# Design review: a minibinder against a DUF2628 domain-containing protein

The target is a DUF2628 domain-containing protein from Mycobacteriales.

Target sequence: MTDADAPAQLSPSWRQRFAFFDAYGLPSSSPQGRDAIRALPWRDRIRINSNFWAFVFFPFYFFVKGMWRKGLTWAAVAVALATVGVTLDLSDQIARAVGIGLAAAAMTTANYAYYLHVVKGSQSWNVLEGFGRRSAD

Starting binder sequence: SKMFELNFTIFFLEAVIKMVKAVLKEADDPEDEDVKKLKKALKKLKKNLKKVKKYGKKHDEDDIDVEVLFKFKMKALALFVEFASIARGS

This is the structural model for those sequences.
Amino acid sequence: MTDADAPAQLSPSWRQRFAFFDAYGLPSSSPQGRDAIRALPWRDRIRINSNFWAFVFFPFYFFVKGMWRKGLTWAAVAVALATVGVTLDLSDQIARAVGIGLAAAAMTTANYAYYLHVVKGSQSWNVLEGFGRRSAD
Amino acid sequence: SKMFELNFTIFFLEAVIKMVKAVLKEADDPEDEDVKKLKKALKKLKKNLKKVKKYGKKHDEDDIDVEVLFKFKMKALALFVEFASIARGS
């Protein structure tokens, strides 16, 4: 029953995040998940939906947490976008905006990515794993 | 280079300011004590950003004082930690 190493290693914030994902998946993936996230205080909504350390230490945060494949994917995307920016001679302001946007994408996807890594044993290269569009027409 | 580090500090502060603004937009209670703390933190971030930008306009690579640069970097990090602490709750 008890995973003796996993519970002892998780911070209160990670326990809350994992409990939400166990119950509902991503907040946007079901009506129940959307209702559940809306019922939470604003601080808890931010905690579930975002990871400030993934933003600040992008892309190295993923390597630190053991998500090597996703970390390499983020690094490759960052290098590719930087190369395009240099080739197109984009202004420093545009380059900073792109960098902030990329780090923000990592910030909002890191929590579920880590959940899939730890709880589901994911070894995916896809940094947007689990964020697929609904099959909707 | 010292100029790169200074410009990175500006980038970092701009990024944190955007994060604080996004969090304030999500917060739905203006009387919340933590919302008031976040507004104060935003003011500190903007003030510090102005100081770093002003310093960067007045100095080139050779004129940048290593100790001043270090203080800017440490203050920027301290302000991020302050913000993160408020947003996560104690």

All structures and shifts in binding described here are computed predictions, and none has been checked by measurement.

## 1. Asp34Thr

The first design changes the starting binder by Asp34Thr. Verdict: a large predicted loss. In the binder's second helix, Asp34 rests against target Trp42 and Arg43 and forms a salt bridge with the arginine. With threonine, the binder has no reliable placement on the target. Losing the charge pair is a plausible cause, and the starting sequence remains the template, the best design so far.

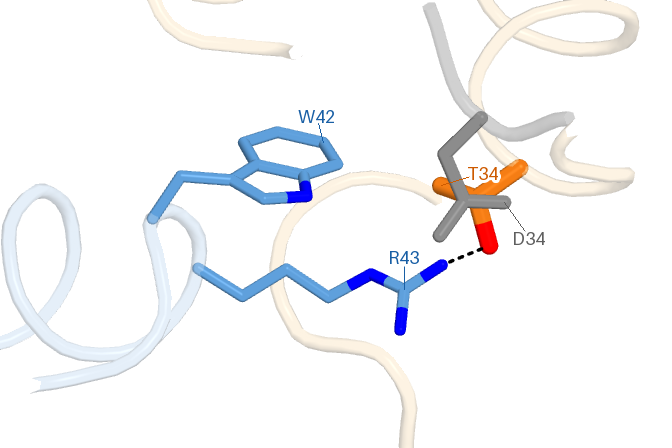
Asp34Thr, with the old side chain in gray, the new one in orange, and target Trp42 and Arg43 in blue. In every panel, a dashed line is a polar contact in that particular model; some don't hold up in repeat predictions, and the text doesn't count them.

## 2. Phe12Leu

The modelled grip of the Phe12Leu design neither tightens nor loosens appreciably. Phe12, in the binder's first helix, lies against target Val56, whereas the smaller leucine finds no consistent partner. Elsewhere, binder Lys18 reaches target Ile100, binder Lys53 comes near the similarly charged target Arg96, and binder Phe80 leaves target Phe52. The ring's contact with Val56 seems to contribute little, and the template keeps Phe12.

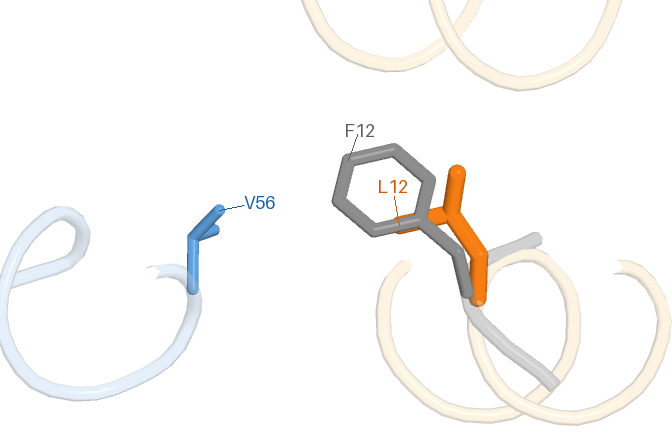
Phe12Leu on the binder, with target Val56.

## 3. Phe80Asp

Predicted affinity after Phe80Asp stands about level with that of the template. From the binder's third helix, Phe80 covers target Phe52, Trp53 and Val56, while aspartate only grazes Val56. Binder Asp32 and Leu38 also lose touch with target Trp42. The contacts do not explain why so much can go at so little cost, but the large ring appears dispensable. The change is not kept.

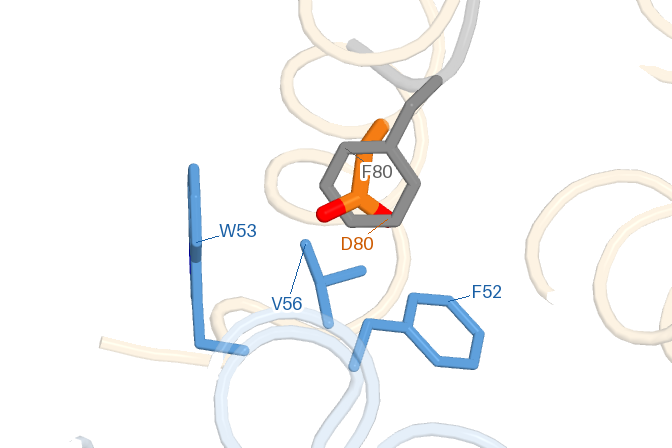
Phe80Asp beside target Phe52, Trp53 and Val56.

## 4. Asp34Leu

This design carries Asp34Leu. Verdict: a large loss in computed binding. Leucine suits a helix and could in principle lie against target Trp42, but it cannot replace the aspartate's salt bridge to target Arg43. No dependable complex emerges, which suggests that hydrophobic surface is a poor substitute for charge here. The template retains Asp34.

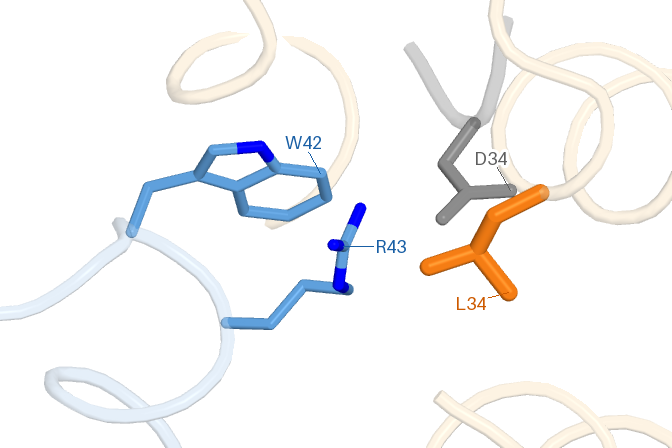
Asp34Leu next to target Trp42 and Arg43.

## 5. Asp34Tyr

The predicted grip of the Asp34Tyr design loosens sharply. Tyrosine offers a ring that might stack with target Trp42 or Arg43, yet the binder again has no well-defined position. Small polar, aliphatic and aromatic replacements all fare badly, so the likeliest common cause is the missing negative charge opposite Arg43. The template stays as it is.

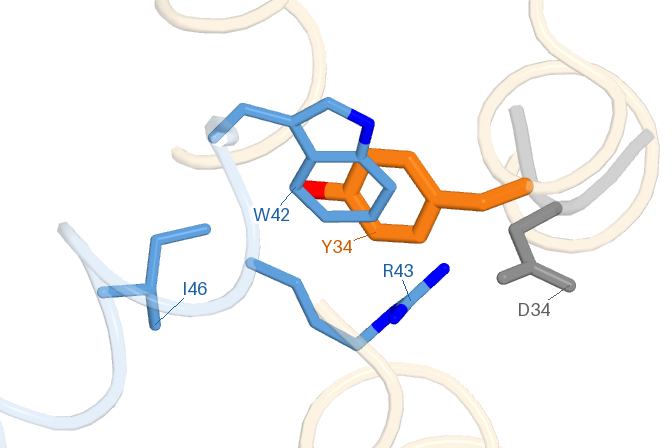
Asp34Tyr laid onto the template's pose, with target Trp42, Arg43 and Ile46.

## 6. Ala15Val and Val23Gly

With Ala15Val and Val23Gly together, expected affinity falls far below the template's. Both sit in the binder's first helix, where Ala15 meets target Phe55 and Ile100, and Val23 meets target Trp42 and Ile46. The variant cannot be placed with confidence. Valine may crowd the alanine's site, while glycine removes a hydrophobic side chain and tends to destabilize helices. Either could be responsible, and neither is carried forward.

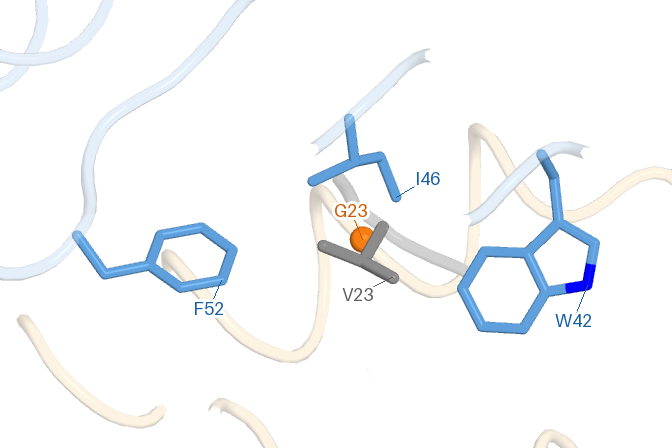
Val23Gly superimposed on the template's pose, with target Trp42, Ile46 and Phe52.

## 7. Phe11Met

Here the change is Phe11Met. Verdict: roughly neutral in the prediction. Phe11, in the binder's first helix, spans target Arg96, Gly99 and Ile100, and methionine retains only Arg96. Binder Met19 also slips away from target Met107. Since the narrower contact costs little, an aromatic ring seems unnecessary at this position. The template is unchanged.

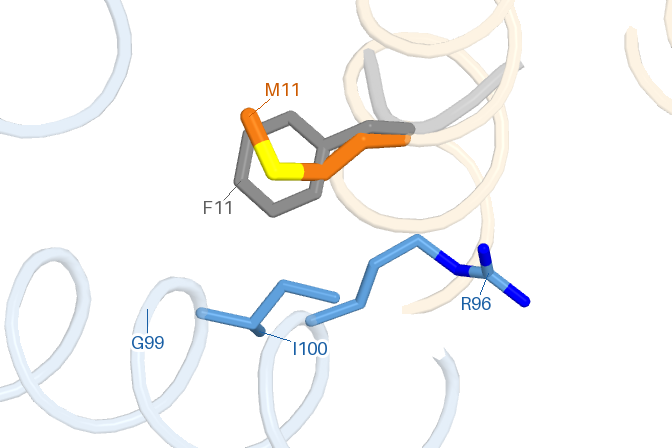
Phe11Met alongside target Arg96, Gly99 and Ile100.

## 8. Glu26Asp

The computed hold of the Glu26Asp design weakens greatly. Glu26, late in the binder's first helix, makes a salt bridge and a backbone hydrogen bond with target Arg45 and leans on target Ile46. Aspartate keeps the charge but is one carbon shorter, and the binding mode becomes uncertain. Reach may matter in the way this particular template sits on the target, so the result need not hold in other settings. Glu26 stays.

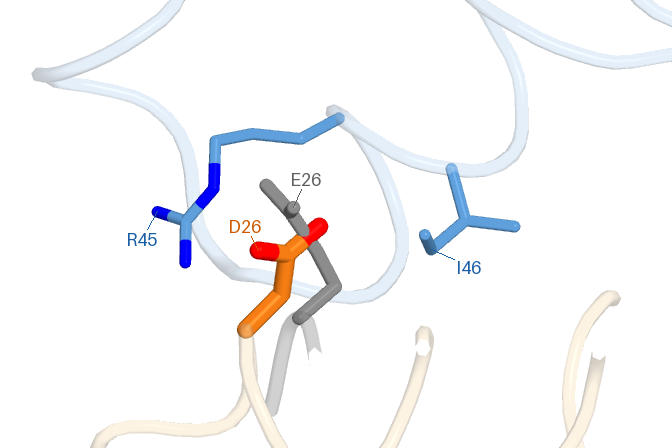
Glu26Asp near target Arg45 and Ile46.

## 9. Phe11Asp and Phe80Leu

Predicted affinity after Phe11Asp and Phe80Leu stands far above that of the template. Binder Asp11 gives up the ring's contacts with target Gly99 and Ile100, but stays against target Arg96 and adds a salt bridge to it. Binder Leu80 only brushes target Val56.

The whole binder shifts. Its Phe4 arrives at target Asp92 and Arg96, and its Asn7 at Arg96, while its Glu14 loses a salt bridge to that arginine. Moving the charge pair to position 11 may allow a better seating, although neither change is tested alone. Both enter the new template.

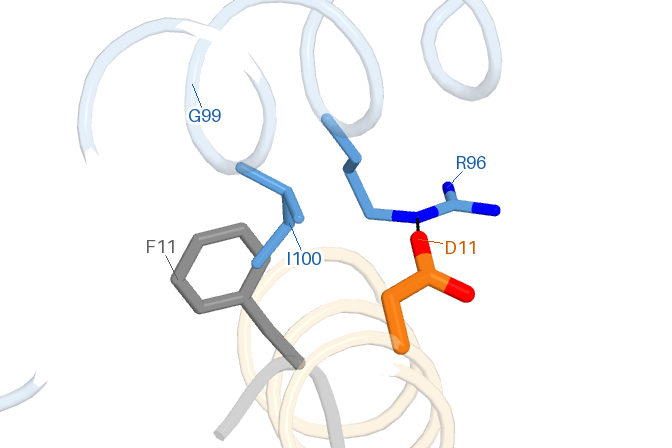
Phe11Asp with target Arg96, Gly99 and Ile100.

## 10. Ser90Asp

This design introduces Ser90Asp. Verdict: no clear predicted difference. Ser90, the binder's last residue, sits in a loop and scarcely reaches target Arg47. Aspartate forms a salt bridge with target Arg17, and binder Leu38 gains contact with target Trp42. A charge pair at a mobile chain end may be worth little when water competes for both partners. The template keeps serine.

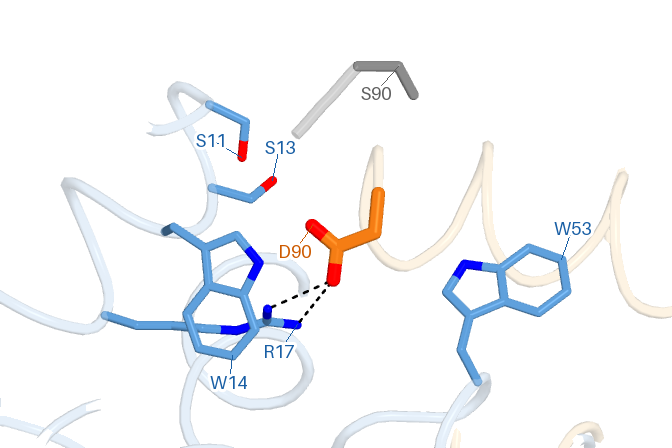
Ser90Asp, with the old binder laid onto the new pose, among target Ser11, Ser13, Trp14, Arg17 and Trp53.

## 11. Phe12Trp

The modelled grip of the Phe12Trp design tightens. In the template, binder Phe12 touches target Phe55, while tryptophan extends across Phe55, Val56 and Ile100. Binder Phe8 also picks up target Gly99. The larger indole probably covers hydrophobic surface that neither phenylalanine nor leucine spans, which would fit the neutral result of design 2. Trp12 joins the template.

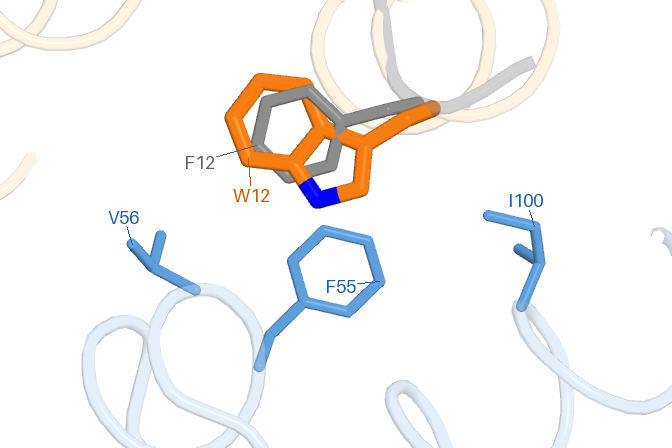
Phe12Trp beside target Phe55, Val56 and Ile100.

## 12. Ala27Asp

Computed affinity after Ala27Asp drops far below the template's. Ala27 ends the binder's first helix and lies against target Trp42. Aspartate still touches that ring, but binder Val35 loses it, and binder Glu26 no longer lies along target Arg45. A larger, charged group against the indole probably disturbs the close fit and is costly to remove from water. The change is dropped.

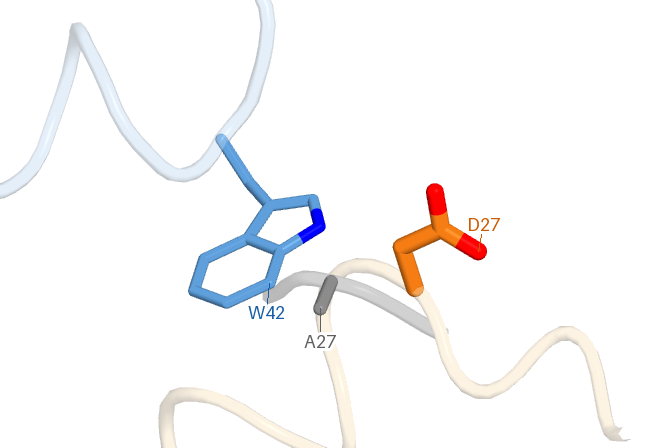
Ala27Asp next to target Trp42.

## 13. Glu26Ser and Ala27Met

This design pairs Glu26Ser with Ala27Met. Verdict: a large predicted loss. Serine cannot reproduce the glutamate's salt bridge to target Arg45, and methionine puts a long side chain where alanine fits against target Trp42. No trustworthy bound arrangement results, so lost charge and crowding both remain possible explanations. The template takes neither change.

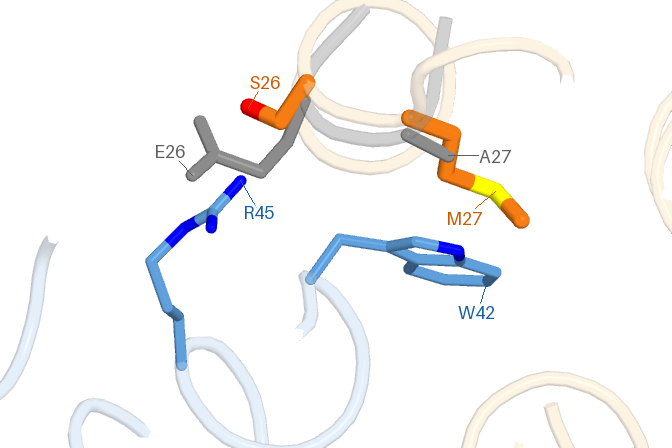
Glu26Ser and Ala27Met overlaid on the template's pose, with target Trp42 and Arg45.

## 14. Phe4Asn

The Phe4Asn design is expected to grip the target more loosely. Near the start of the binder's first helix, Phe4 lies across target Asp92, Ala95 and Arg96. Asparagine offers only a hydrogen bond to Arg96. Further along, binder Phe8, Asp11 and Trp12 lose packing against target Gly99, Arg96 and Ile100, respectively. The ring seems to help seat this whole stretch of helix, and it stays in the template.

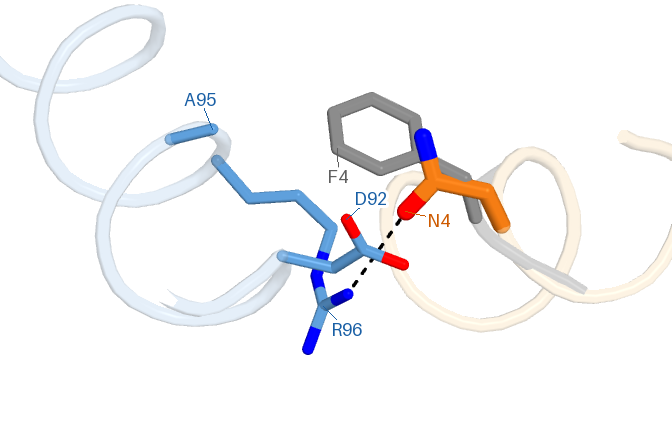
Phe4Asn with target Asp92, Ala95 and Arg96.

## 15. Glu26Asp and Ile86Trp

Predicted affinity with Glu26Asp and Ile86Trp is about level with the template's. Binder Asp26 keeps the salt bridge to target Arg45 but no longer lies along it. In the binder's third helix, Trp86 retains the isoleucine's contacts with target Trp42 and Arg43, adds Ile46 and loses a backbone hydrogen bond to Arg47.

Glu26Asp alone is very costly in design 8. Either the tryptophan compensates here or the present template better tolerates the shorter acid, and this pair cannot distinguish the two. Neither change is kept.

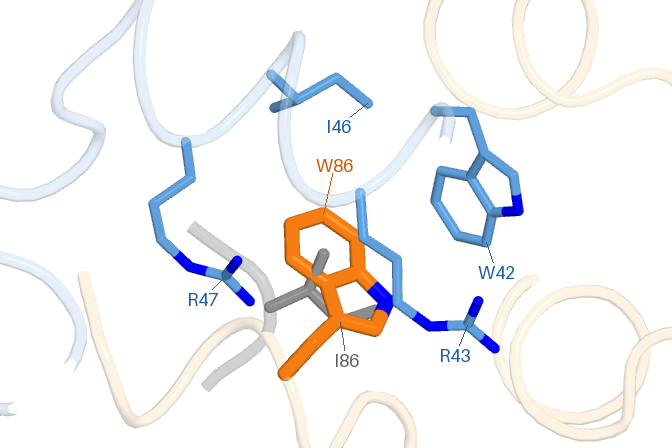
Ile86Trp among target Trp42, Arg43, Ile46 and Arg47.

## 16. Ala27Ile

The change here is Ala27Ile. Verdict: a large computed loss. Like alanine, isoleucine touches target Trp42, but nearby contacts suffer. Binder Asp32 loses a salt bridge to target Arg43, and binder Asp34 and Glu26 lose packing against target Arg43 and Arg45, respectively. With hydrophobic and charged replacements both doing badly, size is the more likely constraint. Ala27 remains.

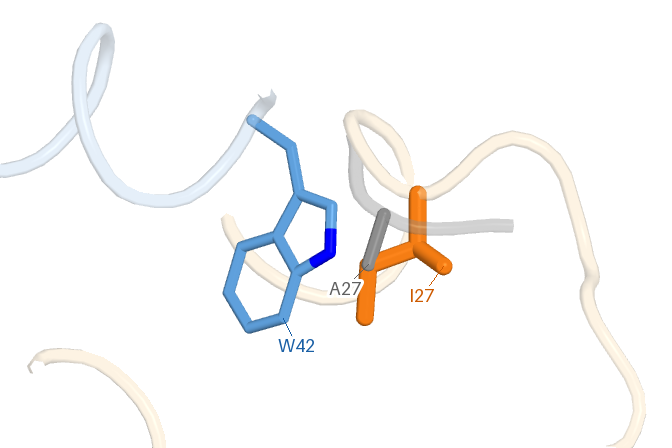
Ala27Ile beside target Trp42.

## 17. Ser90Asp

When Ser90Asp is made on the template containing Trp12, the predicted grip hardly changes. Binder Ser90 has no persistent partner, while aspartate makes a hydrogen bond to target Ser11 and a backbone hydrogen bond to target Lys65. These partners differ from the one in design 10, as might be expected of a flexible tail with no strongly preferred site. The change is again left out.

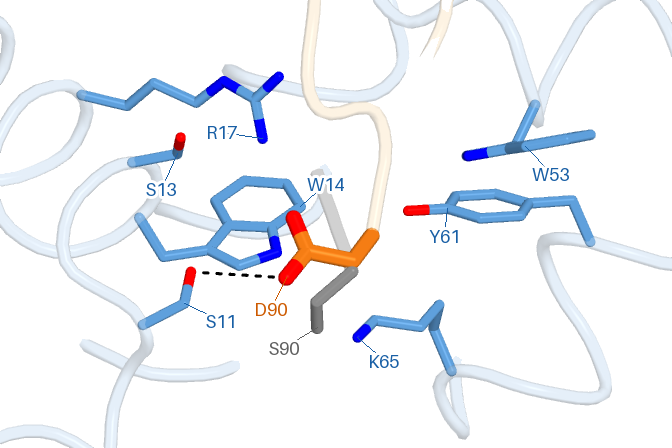
Ser90Asp with nearby target residues, including Ser11, Arg17 and Lys65.

## 18. Arg88Asn

Modelled affinity after Arg88Asn stands far above that of the template. Arg88, at the end of the binder's third helix, makes a backbone hydrogen bond with target Ser13. Asparagine instead bonds to the backbone of target Ser50 and Phe52 and rests against Phe52. Its short amide plausibly suits these main-chain groups, and removing a positive charge near an arginine-rich surface may also help.

Binder Asp11, Val16 and Val23 gain contact with target Ile100, Phe55 and Phe52, respectively, although some packing goes, including that of binder Phe8 on target Gly99. Asn88 is carried into the template.

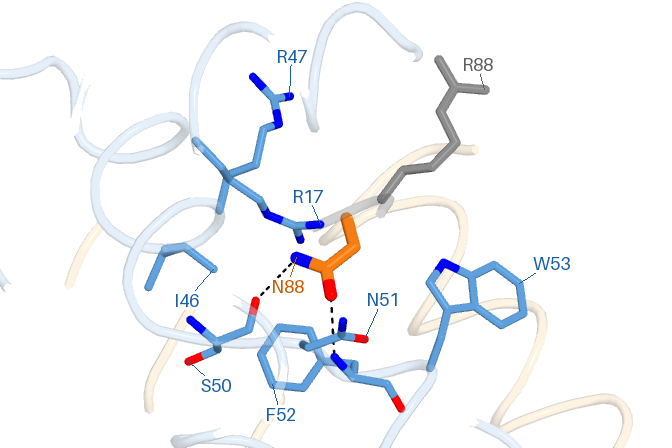
Arg88Asn with surrounding target residues, including Arg47, Ser50, Asn51 and Phe52.

## 19. Asn7Asp

This design carries Asn7Asp. Verdict: predicted to be about neutral. Asn7, in the binder's first helix, lies against target Arg96, and aspartate keeps that contact while adding a salt bridge. Binder Asp11 already pairs with the same arginine, so another acid may have little to add. The template keeps Asn7.

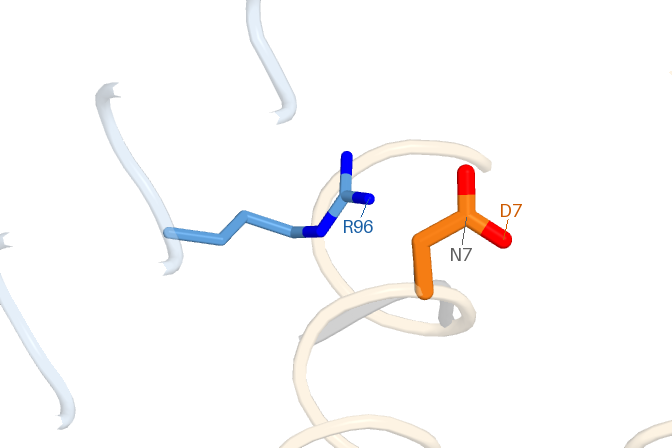
Asn7Asp next to target Arg96.

## The best design and what the target wants

Design 18 is the best of the series and is predicted to bind far better than the start, with a confidently modelled interface. It carries Phe11Asp, Phe12Trp, Phe80Leu and Arg88Asn.

Final binder sequence: SKMFELNFTIDWLEAVIKMVKAVLKEADDPEDEDVKKLKKALKKLKKNLKKVKKYGKKHDEDDIDVEVLFKFKMKALALLVEFASIANGS

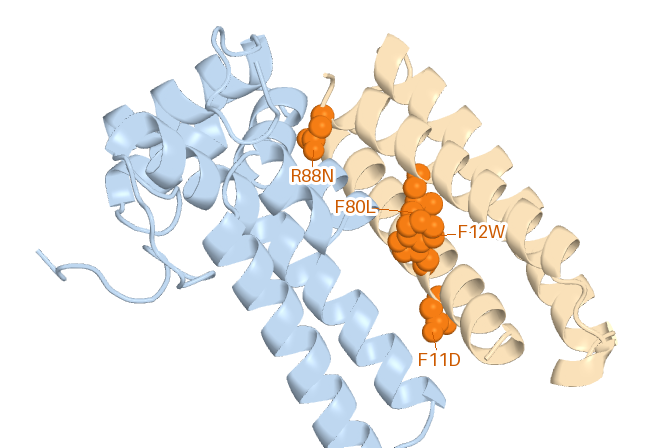
The whole final complex, with the target in pale blue, the binder in pale orange and the side chains that differ from the start as orange spheres.

The predictions favor acids placed opposite the target's arginines. Binder Asp34 against target Arg43 is the clearest case, since no replacement tried is tolerated. Binder Glu26 pairs with target Arg45 and is a safer choice than aspartate. Binder Asp11 pairs with target Arg96, although its benefit is seen only together with Leu80.

They also favor side chains sized to each hydrophobic patch. The binder does best with an aromatic Phe4 over target Asp92, Ala95 and Arg96, a broad Trp12 across target Phe55, Val56 and Ile100, and a small Ala27 against target Trp42. Binder Met19, Val23 and Phe83 surround target Phe52, though none is tested alone. At binder position 88, the preference is for a short amide that can bond to the target backbone at Ser50 and Phe52.

The changes to avoid, on these predictions, are removing the charge at binder position 34, enlarging position 27, trading the ring at position 4 for a small polar group, and combining Ala15Val with Val23Gly. Extra acids at binder positions 7 and 90 make new contacts without a clear gain in predicted binding.